# Tuning a nanobody against a methyltransferase

The starting design is a 116-residue nanobody that sits on a mostly helical face of a methyltransferase, touching it with all three binding loops, CDR1 to CDR3.

Target: MGQQQIVQGDCLRVLKRMKAGTVDVVITSPPYNIGLGYLSYKDRRSEADYLDWMMDVASAVRRVMNPEGSFFLNIAGTSSEPWLPFELAVRLRDLFVLQNHISWVKSIAVGETSFGHFKPVNSGRYLNRNHEHLFHLTLKGDVPLKRLDAGVPFKDKSNIARRGHAQDRRCRGDTWFVPYETVRDRQQKFNHPGTFPVALPELCIRLHGQPAPVVLDPFMGTGTTLLAAARLQAHGIGIEVDPAYVAIARQRLKDQLED

Starting nanobody: QVQLVESGGGLVRTGGSLRLSCAASGSNGDMFRVKWYRQAPGLQREWIATIYLAGVVFYASSVEGRFTGSRENEETVYLYLNNLEPEDTAVYYCEVYDYDSAEYYWGQGTQVTVSS

Numbering runs sequentially along each chain, without an antibody scheme. In the binder's CDR1, D30 pairs with the target's R13 and K16, while F32 rests against target L12, K16 and D56. Binder R33 and K35 form salt bridges with target D56 and D52, respectively. CDR2 covers the target's M55, S59, A60, D94 and L95, and CDR3 reaches its L12, R13, D49, W53 and D56.

All structures and binding outcomes here are computed estimates, and none has been measured. Each trial modifies the running best, initially the starting design.

## A to D at position 54

What happens when this CDR2 alanine becomes aspartate?

Prediction: The variant scores above the starting design. Alanine simply leans on target S59. Aspartate adds hydrogen bonds to that serine, including a backbone one, touches target R63 and forms a salt bridge with target R62. A negative charge likely suits this arginine-rich spot. D54 is carried forward.

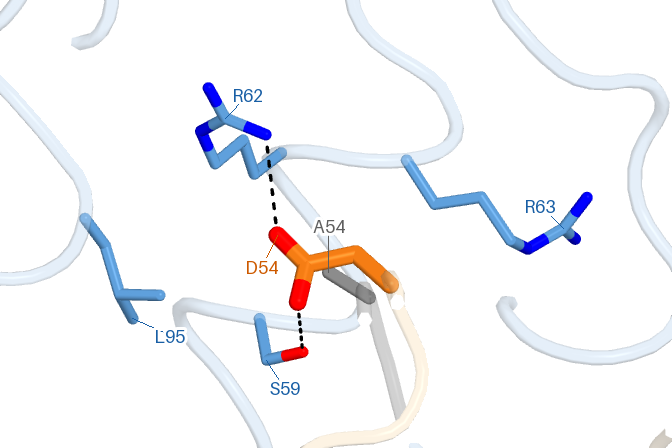
A to D at position 54 near S59, R62 and R63, with the old side chain gray, the new one orange and target residues blue. Only one of the repeated predictions is pictured each time, with dashes for its possible hydrogen bonds; the text follows the consensus of the predictions, so the two can differ.

## M to L at position 31

How does leucine compare with methionine in CDR1?

Prediction: The two come out about level. Methionine has no consistent contact with the target, and leucine only grazes target K16, apparently too little to matter. M31 stays.

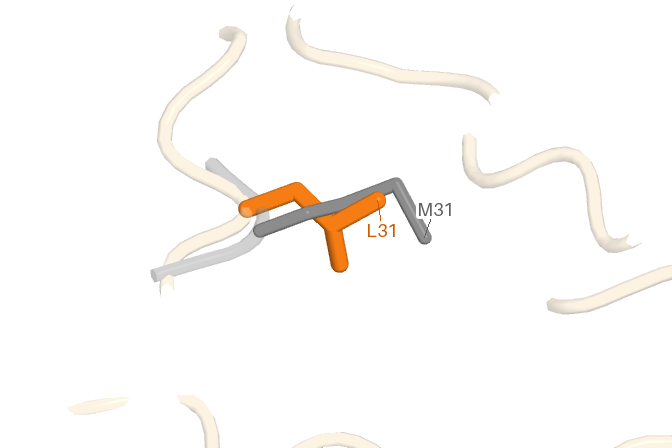
M to L at position 31, with no target residue near enough to draw.

## F to R at position 58

What does trading this CDR2 ring for a positive charge do?

Prediction: It is expected to help. Phenylalanine lies against target D94 but cannot balance its charge. Arginine keeps the contact and adds a salt bridge, the probable source of the gain. Binder Y52 also picks up target L95. R58 joins the running best.

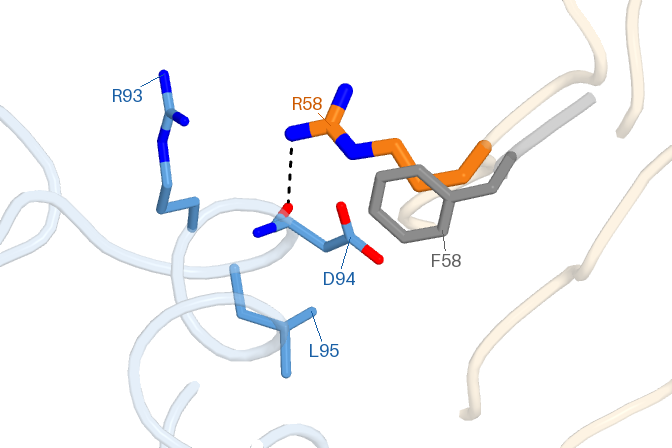
F to R at position 58, beside target R93, D94 and L95.

## G to L at position 29

How does the design respond to leucine at this CDR1 glycine?

Prediction: It falls behind the running best. Glycine makes a backbone hydrogen bond with target K16, while leucine finds no lasting partner. The pose shifts: binder M31 and Y97 gain contacts, but D30 loses its salt bridge to target R13, and F32 leaves target L12 and K16. The bulky, greasy side chain may unsettle the loop, and glycine is kept.

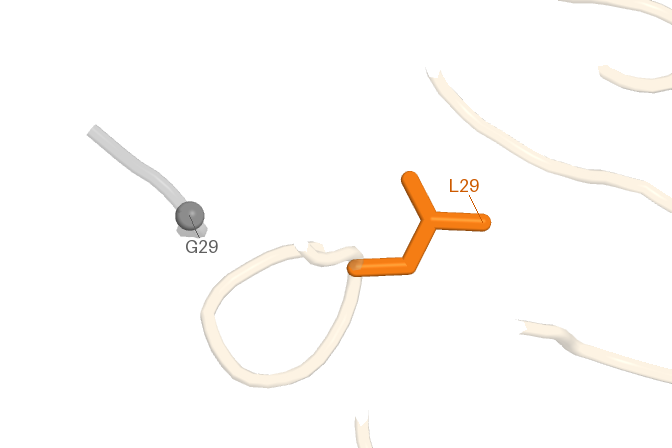
G to L at position 29, with the old binder overlaid on the new pose and no target residue in range.

## L to R at position 53, Y to F at 97 and Y to W at 104

What follows from one substitution in CDR2 and two in CDR3?

Prediction: The variant scores far below the running best, and its position on the target cannot be modelled reliably. Beforehand, binder L53 touches target A60 and makes a backbone hydrogen bond with S59, Y104 hydrogen-bonds to target D49, and Y97 has no regular contact. Arginine might be repelled by the target's nearby K16 and R63, but no single substitution can be blamed. All three are dropped.

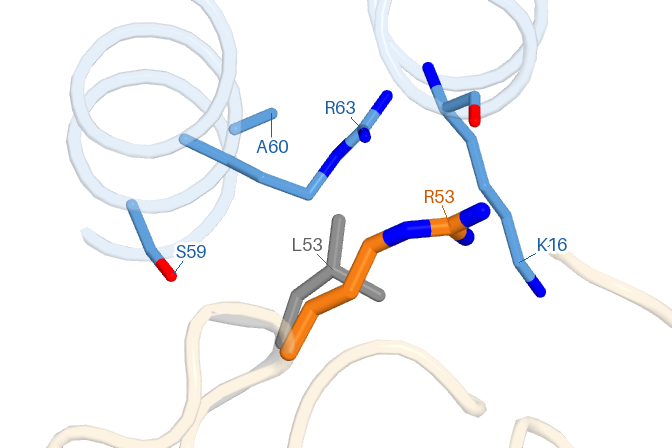
L to R at position 53, overlaid on the earlier pose near target K16, S59, A60 and R63.

## Y to I at position 52

How does isoleucine fare in place of this CDR2 tyrosine?

Prediction: Predicted binding is reduced. Tyrosine spans the target's M55, S59 and L95, whereas isoleucine reaches only L95, suggesting that the ring's breadth matters. Binder R58 also ends up near target R91, a like charge. Y52 remains.

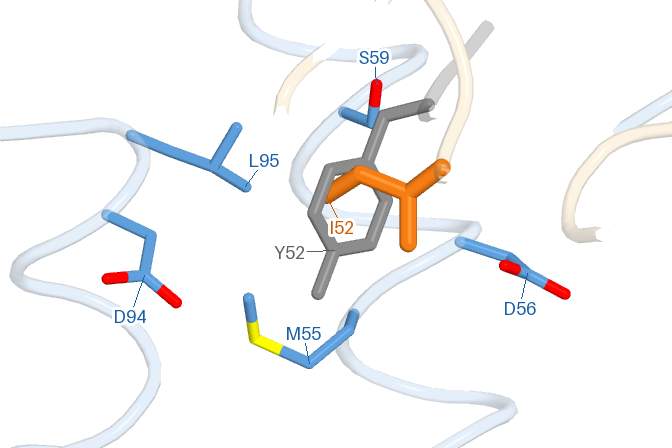
Y to I at position 52, among target M55, S59, D94 and L95.

## Y to R at position 104

What does arginine do at this CDR3 position?

Prediction: The design scores about the same. Tyrosine's hydrogen bond to target D49 becomes a salt bridge, but the new positive charge also sits close to target R45. Attraction and repulsion may cancel. The running best keeps Y104.

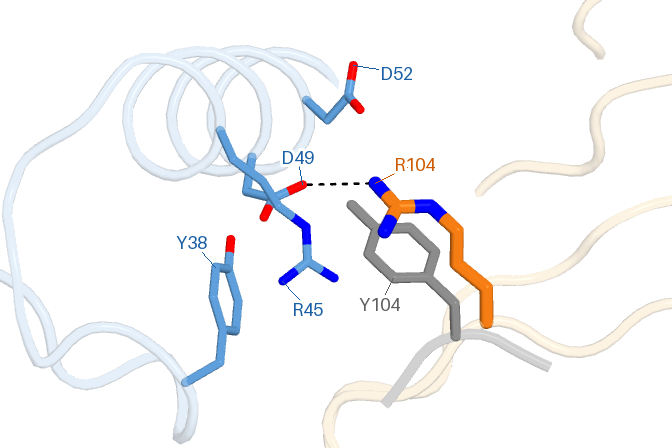
Y to R at position 104, near target R45, D49 and D52.

## D to Y at position 30

What if this CDR1 acid becomes aromatic?

Prediction: Expected binding is essentially unchanged. Aspartate's salt bridges to target R13 and K16 give way to tyrosine resting against K16. Perhaps that packing compensates, or the bridges contribute little. D30 is retained.

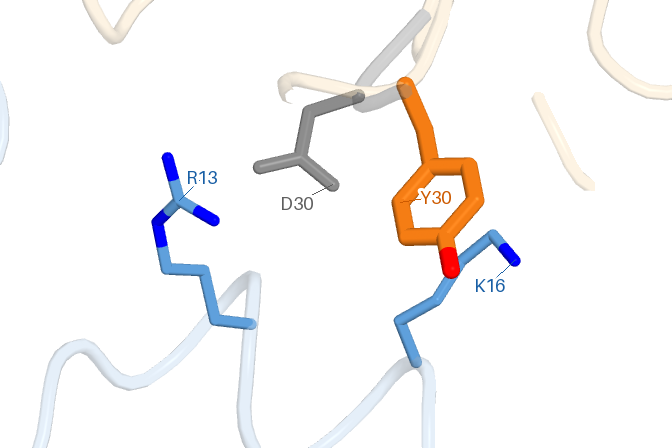
D to Y at position 30, beside target R13 and K16.

## G to S at position 29

Where does serine in CDR1 leave the design?

Prediction: It is about even with the running best. The backbone hydrogen bond to target K16 fades to a glancing contact, so that bond seems dispensable, at least with a small polar replacement. Glycine stays.

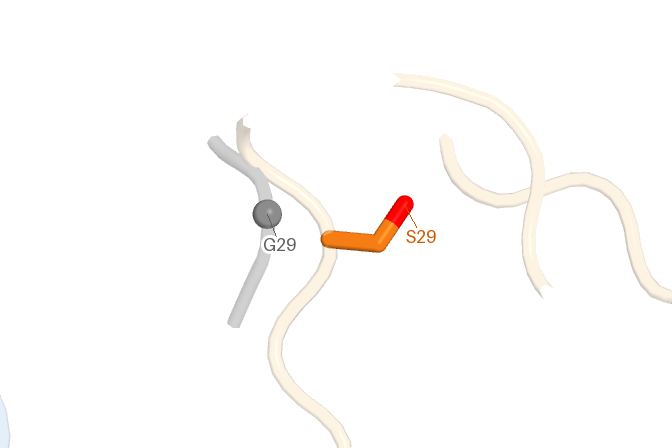
G to S at position 29, with no target residue close enough to show.

## F to R at position 32

What comes of replacing the CDR1 phenylalanine with arginine?

Prediction: It is expected to hurt badly, and no dependable bound arrangement emerges. Phenylalanine nestles among target L12, K16 and D56. Arginine could in principle pair with D56, but it gives up the hydrophobic ring and brings positive charge toward target R13 and K16. Either could explain the loss, and the substitution is discarded.

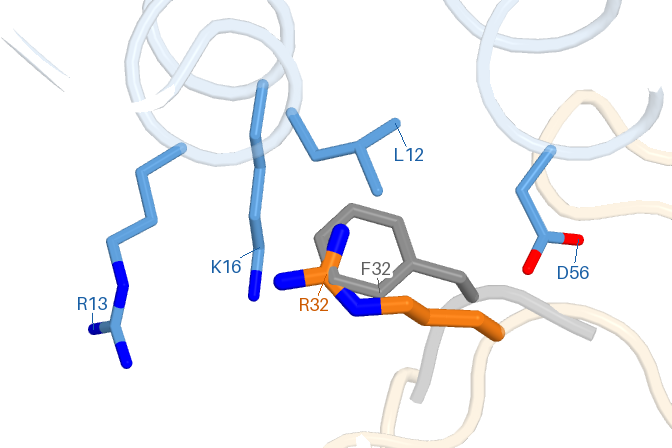
F to R at position 32, among target L12, R13, K16 and D56.

## G to N at position 29

How does asparagine compare with glycine in CDR1?

Prediction: Neither comes out clearly ahead. Asparagine loses the backbone hydrogen bond to target K16 and gains nothing consistent in return. Like serine, it is polar and uncharged, which the loop appears to tolerate. The running best is unchanged.

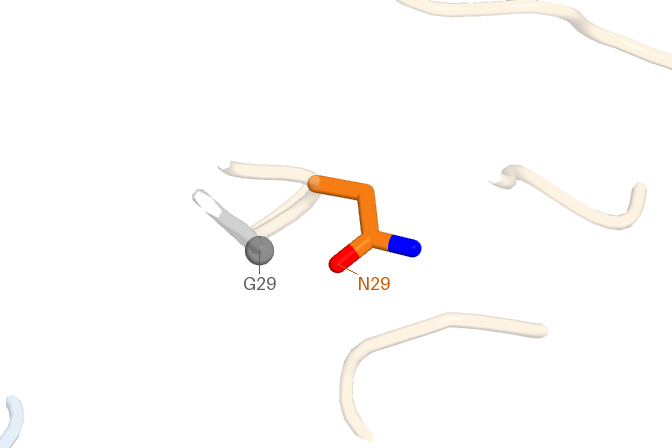
G to N at position 29, with no target residue within drawing distance.

## F to Y at position 32, R to K at 58 and A to R at 102

What does one substitution in each loop add up to?

Prediction: The combination comes out ahead. Y32 keeps the ring's contacts with target L12, K16 and D56, and K58 preserves the salt bridge to target D94. Position 102 has no stable contact before or after. Binder R33 gains a backbone hydrogen bond with target D56, while framework E74 loses a salt bridge to target K16. These contacts do not reveal which substitution helps, and all three are carried forward.

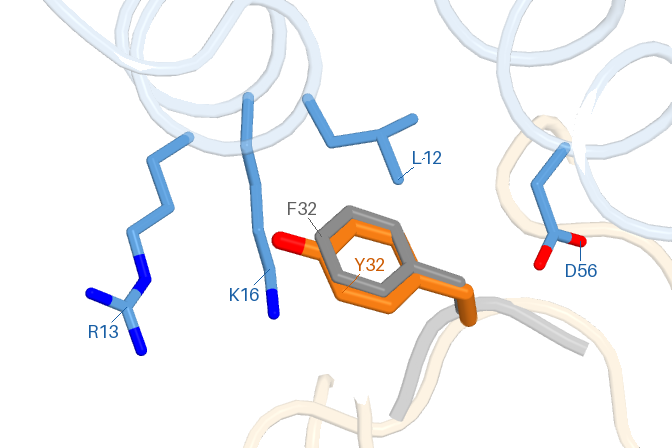
F to Y at position 32, with target L12, R13, K16 and D56.

## M to L at position 31

How does this CDR1 substitution fare in the current running best?

Prediction: Here, predicted binding is improved. Methionine only brushes target K16, whereas L31 makes a backbone hydrogen bond with it. Binder Y32 now hydrogen-bonds to the backbone of target L12, and E74 regains its salt bridge, although CDR2 loses some packing against target A60 and R62. Since the same substitution was neutral earlier, its benefit seems to depend on the intervening changes, possibly the tyrosine next door. L31 is adopted.

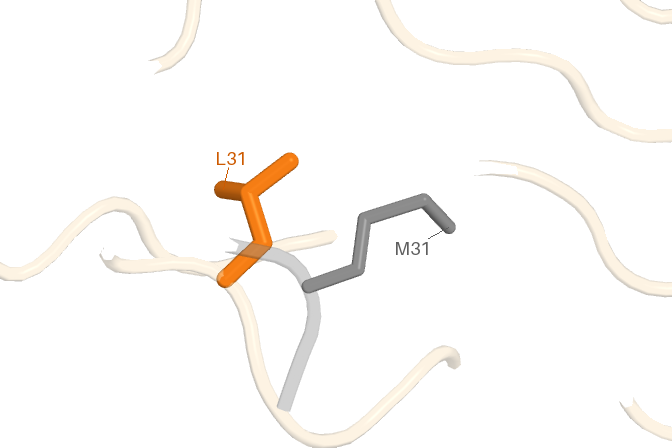
M to L at position 31 in the updated design, with no target residue near enough to draw.

## G to E at position 29

What does a negative charge do at this CDR1 position?

Prediction: The variant scores below the running best. Glutamate forms no lasting pair with target K16, and glycine's backbone hydrogen bond disappears. So does the bond from binder Y32 to target L12, though binder L53 gains contacts with target S59 and A60. Serine and asparagine gave up the K16 bond without penalty, so a wider disturbance of the loop is the likelier cause. G29 stays.

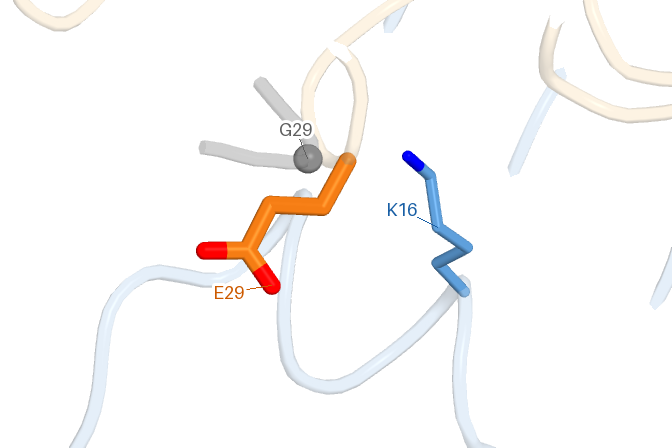
G to E at position 29, near target K16.

## L to W at position 31, Y to F at 52 and Y to L at 99

What results from these three substitutions, one per loop?

Prediction: The design comes out far behind. W31 only skims target K16, losing the backbone hydrogen bond. F52 still covers target M55, S59 and L95 but lacks the hydroxyl that by now bonds to D94. L99 keeps target L12 but loses tyrosine's contact with W53 and its packing and hydrogen bond with D56. Position 99 sheds the most, though its share of the damage is not isolated. None is kept.

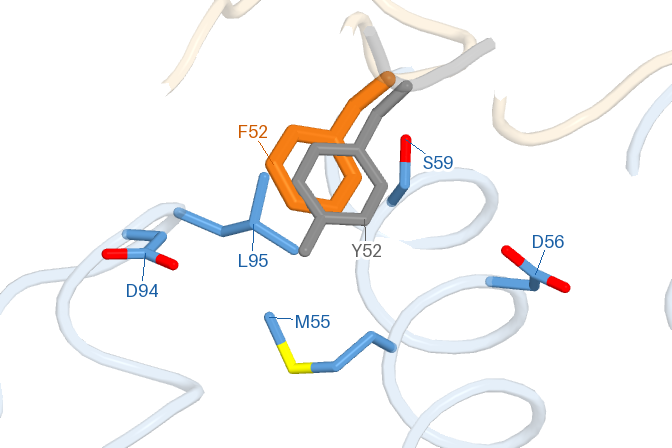
Y to F at position 52, near target M55, S59, D94 and L95.

## V to T at position 56

What changes when this CDR2 valine becomes threonine?

Prediction: Expected binding holds roughly steady. Valine touches target R62 and L95. The similarly shaped threonine keeps only L95, while binder D30 gains packing against target R13. The position seems to tolerate some polarity, and V56 remains.

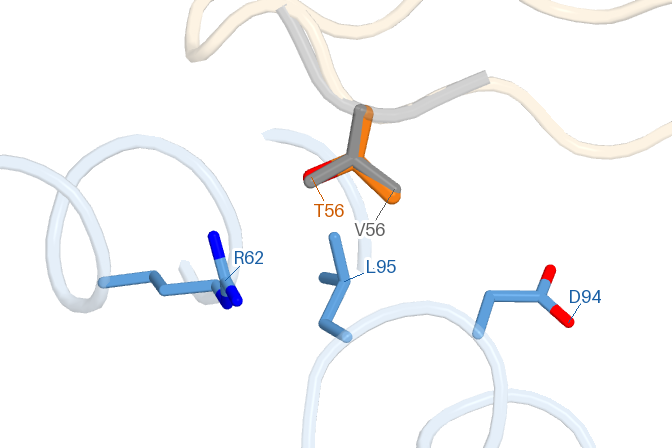
V to T at position 56, beside target R62, D94 and L95.

## The overall best design

The best design carries L31, Y32, D54, K58 and R102. It scores far above the start, and its interface is modelled with confidence.

Final nanobody: QVQLVESGGGLVRTGGSLRLSCAASGSNGDLYRVKWYRQAPGLQREWIATIYLDGVVKYASSVEGRFTGSRENEETVYLYLNNLEPEDTAVYYCEVYDYDSREYYWGQGTQVTVSS

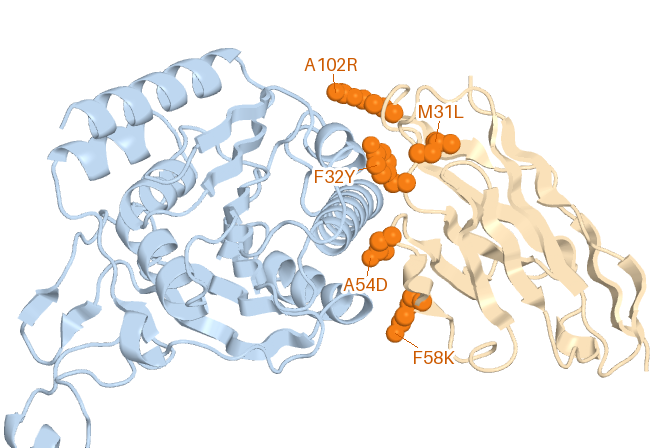
The final complex, with the target pale blue, the binder pale orange and side chains that differ from the start as orange spheres.

## What this target wants

The predictions favor matching charge locally: an acid at binder position 54 for the target's S59 and R62, and a base at 58 for its D94. Binder R33 and K35 meet target D52 and D56, and D100 meets target R13, though these pairs were never varied.

They also favor aromatic rings at binder position 32, against target L12, K16 and D56, and at 52, across target M55, S59 and L95. Y99 looks worth keeping for target W53 and D56, although it was only replaced in combination. Leucine at 31 is expected to help in the later design, where Y32 is present.

Binder positions 30, 56 and 104 each tolerate the lone substitution tried, and 29 accepts glycine, serine or asparagine. The predictions argue against leucine or glutamate at 29, isoleucine at 52 and, most strongly among single substitutions, arginine at 32.